The target is a ParE-like toxin domain-containing protein: MKLVAIDRNLKAQKNAQDRIIKKGKELLKAFLRKEVYPKKLRDGYGYKMDINLDWRLFSEDLKVWLIVEHHAYNKLCGVKGTHK

The starting antibody Fv, with heavy (H:) and light (L:) chains each numbered sequentially: VH: QVQLVQSGAEVKKPGASVKVSCKASGYTFTNYFLSWVRQAPGQGIEWMGWILINIDKANYAQKVQGRVTMTTDRSTSTAYMDLRSLRSDDTAVYYCARYGGPRNYHSSSYDYMEVWGQGTTVTVSS VL: DVVMTQSPLSLPVTLGQPASISCRSSQSLLLLDDDSFLNWFQQRPGQSPRRLIYKVSNRDSGVPDRFSGSGSGTDFTLKISRVEAEDVGFYYCMQNLVYPETFGGGTKVEIK

A model of the two together, with the target as the first chain:
């Protein structure tokens, strides 16, 4: 999976549309202000917030966030607890 | 009315533990972050940690990492901060605070009002 | 951790006169073209802290309009246009962009 930097502590899949990136930015800022809260993923894979049906904000540590497609975090969590 | 009511003052000896409670009312307890801060006599405000109640995830300040545990009891809408191996420099007023959050996700009207408990004085002395 | 530096540490003012408190962060609070991660708290003598200003310039509920906030990036200011006796106490800036949240060292406002 190819990721591009959007800003400090935010990356996105290269194929994410500008509309999705914009929504992801707003959602991340709301989380940082503690206005929204994430869901915990099973098996210690990390945390998510829904951008829409197909896209997520994903994080292993609640610090670095990825804009990824809904099914992509299985690939991101190949080693439990490892962050890249 | 949104309230956070804390447990009463504590006097402890070095090496002991203290558990401060923070009972929430007037809102949905699990929908917010809850923060713990402290203020030593004559000093500024020091962040100790926060808990994401819905996922039971806590994050602690490095200074107290390993000595602090933050938990909740959803059935009583009560948060707890347990600080172990107390030292004299843990003498402080301890506060819980609720961060603002959405009242209605589908509107631009968010509840940005932050709510604080009344404080719990913990004195650590020989 | 982000260090928040306030100036002045002590601010004696005459009733009815303006007061200004500066806050500087050790790194930019700008993220995604947004610097709404700076907050101001008031602590009156013997009371819990309370938030006055959130998102740099927004007054919290019940905060008089004599309080205003401004700034961006690393430099932020709280102003009281006309100090009243009830404004005595400590004022703290706080950033909530970079984990963990950090507070400034505080500014004591007192009537001279």
């Amino acid at each position: 999976m190819k990721l591009v930097a959007i800003d400090r502590n935010l990356k996105a899949q290269k194929n994410a549309q500008d509309r999705i990136i914009k929504k992801g930015k707003e959602l991340l800022k709301a989380f940082l202000r503690k206005e929204v809260y994430p869901k915990k993923l099973r098996d210690g894979y990390g945390y998510k917030m829904d951008i829409n049906l197909d896209w997520r904000l994903f994080s292993e540590d609640l610090k670095v966030w990825l804009i990824v497609e809904h099914h992509a975090y299985n690939k991101l969590c190949g080693v439990k607890g490892t962050h890249k | 009315q949104v309230q956070l009511v804390q447990s009463g003052a504590e006097v402890k000896k070095p090496g002991a533990s203290v558990k401060v409670s923070c009972k929430a009312s007037g809102y949905t307890f699990t929908n917010y972050f809850l923060s713990w801060v402290r203020q030593a006599p004559g000093q500024g405000i020091e962040w100790m940690g926060w808990i994401l109640i819905n996922i039971d995830k806590a994050n602690y300040a490095q200074k107290v990492q390993g000595r602090v545990t933050m938990t909740t009891d959803r059935s009583t809408s009560t948060a707890y901060m347990d600080l172990r191996s107390l030292r004299s420099d843990d003498t402080a007023v301890y506060y819980c605070a609720r961060y603002g959050g959405p009242r209605n996700y589908h509107s631009s009207s968010y509840d940005y009002m932050e709510v604080w408990g009344q404080g719990t004085t913990v004195t650590v002395s020989s | 951790d982000v260090v928040m530096t306030q100036s002045p540490l002590s601010l004696p003012v005459t009733l009815g006169q303006p007061a200004s408190i500066s806050c500087r962060s050790s790194q930019s609070l700008l993220l995604l073209d947004d610097d709404s991660f700076l907050n101001w708290f008031q602590q009156r003598p013997g009371q819990s802290p309370r938030r006055l200003i959130y998102k740099v310039s927004n007054r919290d509920s019940g905060v008089p309009d004599r309080f205003s906030g401004s700034g961006s990036g690393t430099d932020f200011t709280l102003k009281i246009s006309r100090v009243e006796a009830e404004d005595v106490g400590f004022y703290y800036c706080m950033q909530n962009l970079v984990y963990p949240e950090t507070f400034g060292g505080g500014t004591k406002v007192e009537i001279k």

All structures and binding changes described here are computational predictions, not experimental observations.

## Variant 1: L:N96D

The change L:N96D left predicted binding unchanged from the starting design, which remained the parent, the best design so far. In CDR-L3, L:Asn96 only grazed target Leu32 and Arg33, as did the aspartate. A negative charge near arginine can look attractive, but no salt bridge formed.

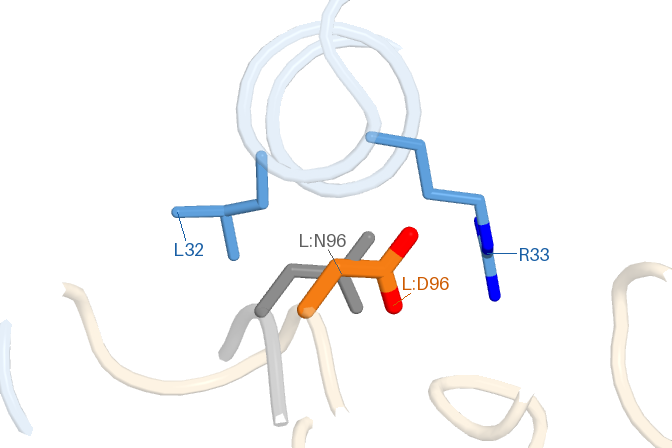
L:N96D beside target Leu32 and Arg33, with the old side chain gray, the new one orange and the target residues blue. These views use one predicted model apiece and draw its polar contacts as dashes; the text follows the consensus of the predictions, so the two can differ.

## Variant 2: H:N54I

With H:N54I, predicted binding stayed about the same. Asparagine and isoleucine at this CDR-H2 position both rested against target Tyr37, so a more hydrophobic neighbor for that ring brought no evident benefit. The change was not kept.

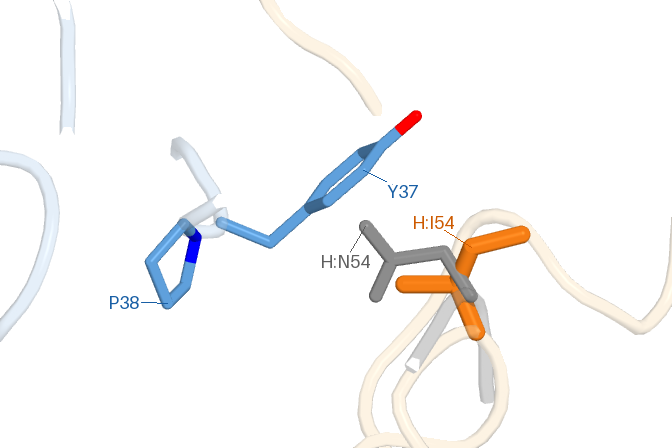
H:N54I with target Tyr37 and Pro38.

## Variant 3: H:Y112R/L:F37L

Predicted binding was reduced by H:Y112R/L:F37L. In the parent, H:Tyr112 of CDR-H3 lay against target Glu35, and L:Phe37 of CDR-L1 covered Lys29, Leu32 and Arg33 on a target helix. The variant could not be placed reliably on the target and was dropped. Losing either aromatic ring, or both, may have been responsible.

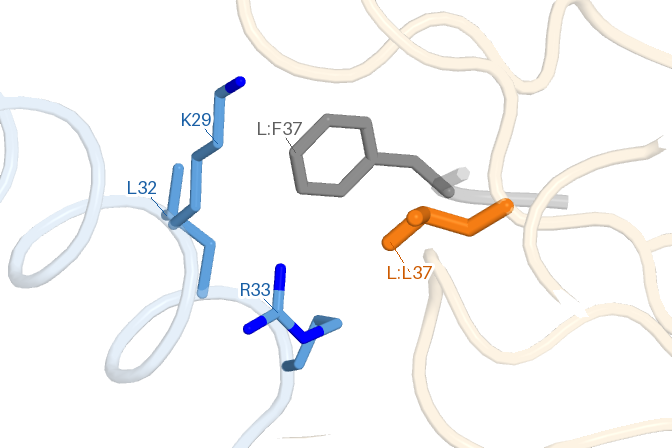
L:F37L with target Lys29, Leu32 and Arg33.

## Variant 4: L:Y99L

L:Y99L made no appreciable difference to predicted binding, and the parent stayed. L:Tyr99 in CDR-L3 had leaned on target Lys63, whereas leucine found no stable partner. Backbone hydrogen bonds from L:Ser28 and L:Leu30 to target Arg8 also disappeared, suggesting that these contacts were dispensable.

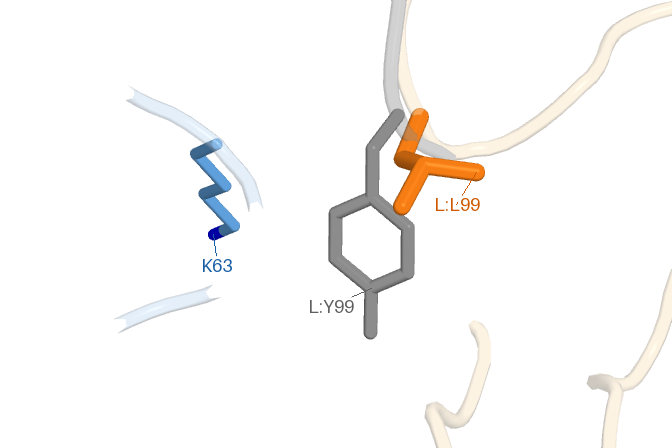
L:Y99L with target Lys63.

## Variant 5: L:F37Y/L:Y99I

The pair L:F37Y/L:Y99I left predicted binding unchanged and was not adopted. L:Tyr37 still met target Leu32 but no longer packed against Lys29 or Arg33, and L:Ile99 lost the contact with target Lys63. Set beside variant 3, this hints that a ring at L:37 is useful, although neither variant isolated that position.

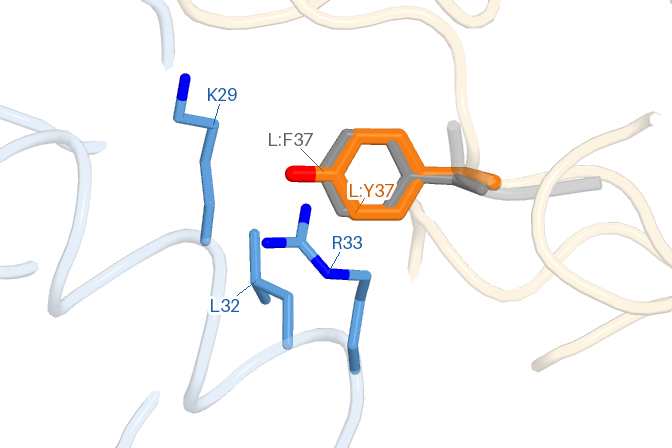
L:F37Y with target Lys29, Leu32 and Arg33.

## Variant 6: H:L52R/L:L32Q

H:L52R/L:L32Q sharply reduced predicted binding and was discarded. H:Leu52 in CDR-H2 had packed against target Tyr37 and Pro38. L:Leu32 in CDR-L1 had nestled among target Asp7, Leu10, Lys25 and Lys29, with a backbone hydrogen bond to Asp7.

No dependable pose emerged for the variant. Polar replacements plausibly suit these sites poorly, since even lysine offers a nonpolar stretch of side chain for packing, but the loss cannot be assigned to either change alone.

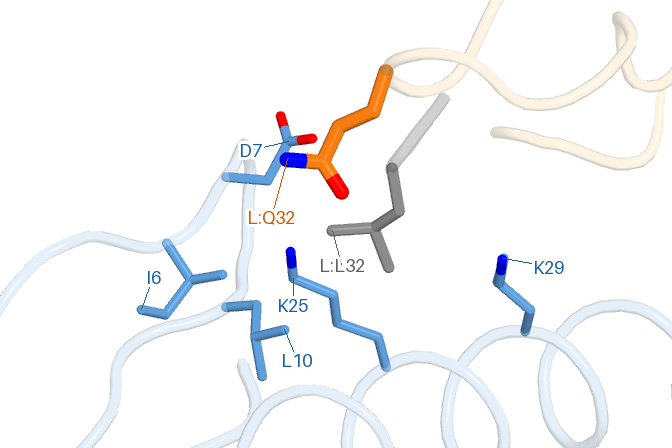
L:L32Q, laid onto the parent's pose, with target Ile6, Asp7, Leu10, Lys25 and Lys29.

## Variant 7: H:N54S

Predicted binding held steady with H:N54S, which was not kept. Serine touched target Tyr37 just as asparagine and isoleucine had. In this parent, the position appeared tolerant of differences in both size and polarity.

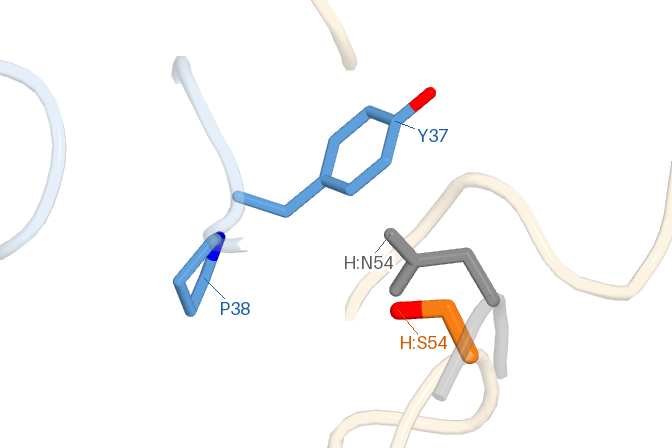
H:N54S with target Tyr37 and Pro38.

## Variant 8: H:P102G/H:M113K

Together, the CDR-H3 changes H:P102G/H:M113K improved predicted binding and gave a new parent. H:Pro102 had only brushed target Glu35, but glycine formed a backbone-to-backbone hydrogen bond with it. H:Tyr112 also gained a hydrogen bond to Glu35, while L:Gln27 and L:Ser28 lost theirs to target Arg8.

Proline restricts the backbone and lacks an amide hydrogen, so glycine may have let CDR-H3 fit this target loop better. Neither methionine nor lysine at H:113 made steady target contact, though an indirect contribution cannot be excluded.

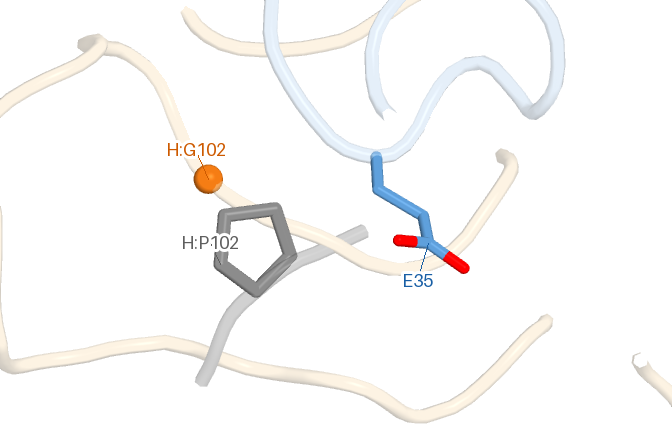
H:P102G with target Glu35.

## Variant 9: H:R103S/L:D34E

Against the new parent, H:R103S/L:D34E left predicted binding about level and was not retained. Arginine and serine at H:103 both made only glancing contact with target Tyr37. Glutamate at L:34 preserved the aspartate's salt bridge to target Lys29, along with its proximity to the like-charged Glu26. Some contacts elsewhere vanished without evident cost, including the hydrogen bond from H:Tyr112 to target Glu35.

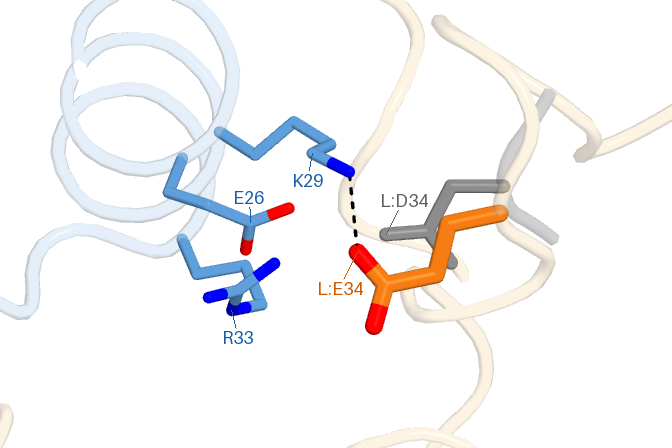
L:D34E with target Glu26, Lys29 and Arg33.

## Variant 10: L:S36T

L:S36T reduced predicted binding, so serine stayed. L:Ser36 in CDR-L1 had scarcely reached target Arg33, and threonine had no consistent contact. Nearby, L:Leu32 lost its packing against target Leu10, as did L:Asp34 against target Lys29, although hydrogen bonds to target Arg8 returned. The branched side chain may have shifted the loop, since its own contacts do not explain the result.

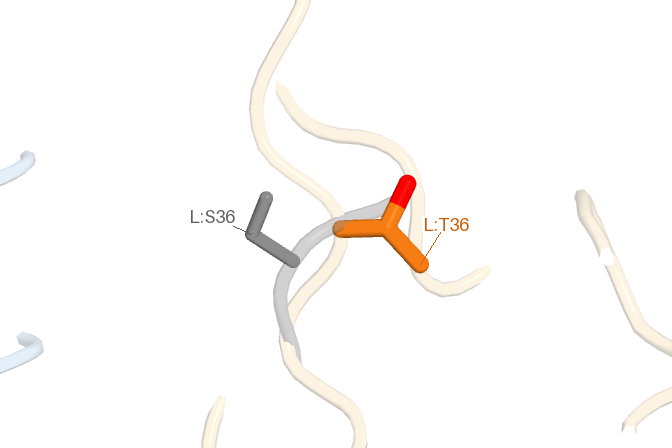
L:S36T, with the parent laid onto the new pose and no target residue near enough to draw.

## Variant 11: H:F33Q

With H:F33Q, predicted binding was reduced, and the parent stood. H:Phe33 in CDR-H1 had sat against target Phe31, Lys34 and Tyr37, while the variant had no reliable pose. A flexible, polar glutamine probably cannot replace a flat hydrophobic ring in this largely aromatic patch.

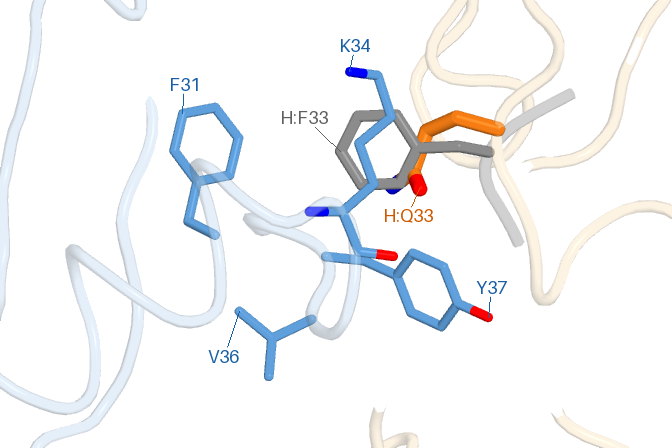
H:F33Q with target Phe31, Lys34, Val36 and Tyr37.

## Variant 12: H:S109P/L:F37V

The combination H:S109P/L:F37V reduced predicted binding and was set aside. Where L:Phe37 had spanned target Lys29, Leu32 and Arg33, the smaller valine merely grazed Arg33. In CDR-H3, H:Ser109 had lacked a steady contact. Proline there skimmed target Glu35, while H:Tyr112 lost its packing and hydrogen bond with that residue. Either the missing ring or a disturbed heavy-chain loop could account for the decline.

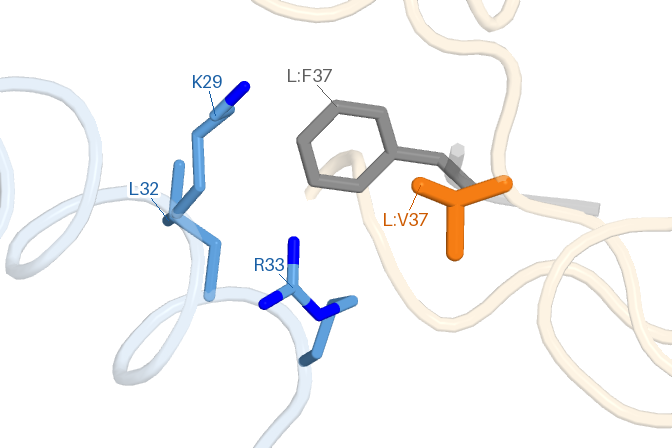
L:F37V with target Lys29, Leu32 and Arg33.

## Variant 13: H:Y99F/L:F37E

H:Y99F/L:F37E greatly reduced predicted binding and was rejected. H:Tyr99 in CDR-H3, which had rested against target Lys34, lost its hydroxyl, and L:Phe37 gave way to an acid. The variant yielded no trustworthy pose.

Glutamate might seem a match for target Lys29 and Arg33, yet every variant that removed the ring at L:37 fared worse. This suggests that packing matters more than charge there, with the caveat that each also carried another change.

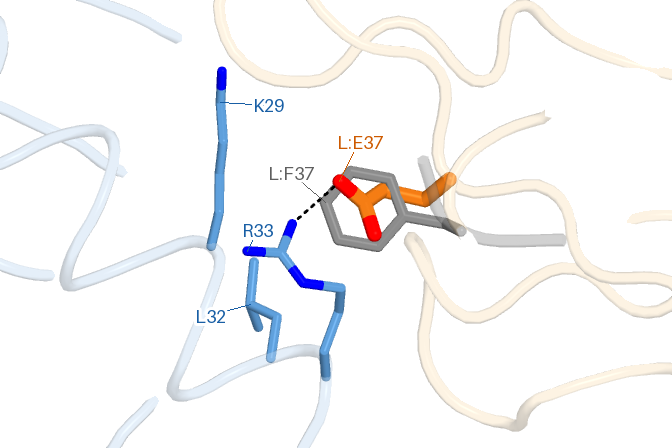
L:F37E with target Lys29, Leu32 and Arg33.

## Variant 14: L:L31Y

L:L31Y greatly improved predicted binding and became the parent. Leucine at this CDR-L1 position had packed only against target Arg8. Tyrosine reached target Asp7, Arg8, Leu28 and Leu32, and hydrogen-bonded to the Arg8 backbone.

Its neighbors gained as well: L:Leu30 made a backbone hydrogen bond to target Arg8, L:Leu32 met target Leu28, and L:Asp33 formed a salt bridge with target Lys25. The larger side chain apparently bridged the target's Arg8 loop and its helix, seating CDR-L1 more snugly. As the only change, it can take the credit.

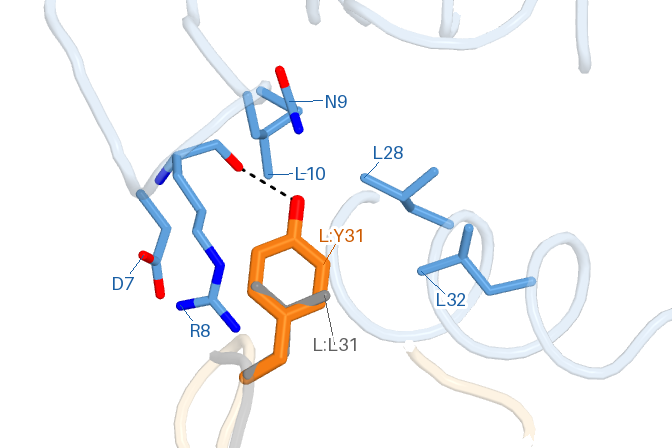
L:L31Y with target Asp7, Arg8, Asn9, Leu10, Leu28 and Leu32.

## Variant 15: H:N54I/L:L30F

With H:N54I/L:L30F, predicted binding improved, and both changes were kept. H:Ile54 still lay against target Tyr37 but lacked the hydrogen bond that asparagine had made to the target Pro38 backbone in this parent. L:Phe30 only brushed target Arg8, without leucine's backbone hydrogen bond. Elsewhere, L:Asp33 gained packing against target Lys25, while L:Tyr31 drew away from target Leu28 and H:Asn31 lost a hydrogen bond to target Tyr37.

These contacts do not readily explain the gain. H:N54I alone had been neutral, but in a different parent, so the credit cannot simply go to L:L30F.

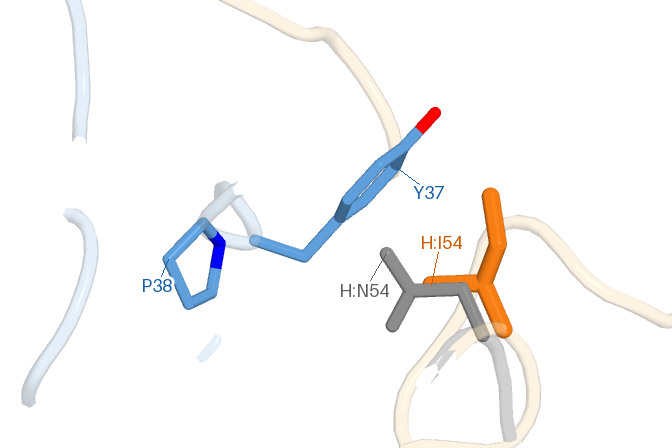
H:N54I with target Tyr37 and Pro38.

## The final design

Variant 15 was the best overall. It carried H:N54I/H:P102G/H:M113K/L:L30F/L:L31Y, and its predicted binding was greatly improved over the start, with a confidently modelled interface.

Its sequence: VH: QVQLVQSGAEVKKPGASVKVSCKASGYTFTNYFLSWVRQAPGQGIEWMGWILIIIDKANYAQKVQGRVTMTTDRSTSTAYMDLRSLRSDDTAVYYCARYGGGRNYHSSSYDYKEVWGQGTTVTVSS VL: DVVMTQSPLSLPVTLGQPASISCRSSQSLFYLDDDSFLNWFQQRPGQSPRRLIYKVSNRDSGVPDRFSGSGSGTDFTLKISRVEAEDVGFYYCMQNLVYPETFGGGTKVEIK

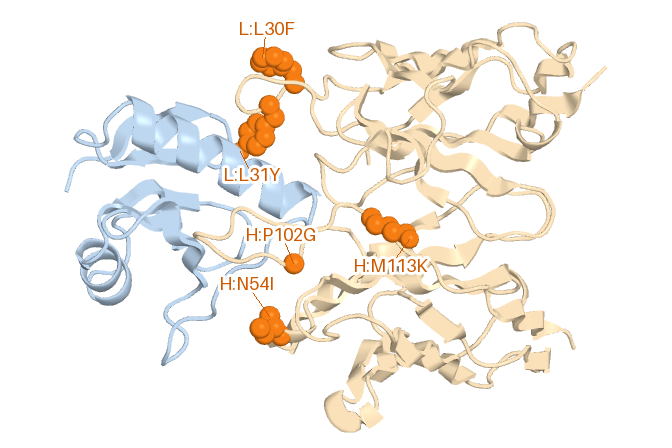
The whole final complex, with the target pale blue, the binder pale orange and the side chains that differ from the start as orange spheres.

## What this target wants

In the light chain, the predictions favor a CDR-L1 that joins the target's Asp7 and Arg8 to the helical surface running from Lys25 to Arg33. Tyrosine at L:31 has the clearest support. A hydrophobic leucine at L:32 and an aromatic ring at L:37 also appear preferred, on evidence from paired changes. Acidic side chains at L:33 and L:34 complement target Lys25 and Lys29.

In the heavy chain, they favor phenylalanine at H:33 against target Phe31, Lys34 and Tyr37, and probably a nonpolar residue at H:52. H:Trp50 and H:Tyr99 flank target Lys34, whose charge is met by L:Glu101. Glycine at H:102, tested only alongside H:Lys113, allows backbone pairing with target Glu35.

Positions H:54, L:96 and L:99 tolerated the replacements tried. The predictions argue against trading the main hydrophobic contacts for polar or charged side chains, removing the ring at L:37, or placing threonine at L:36.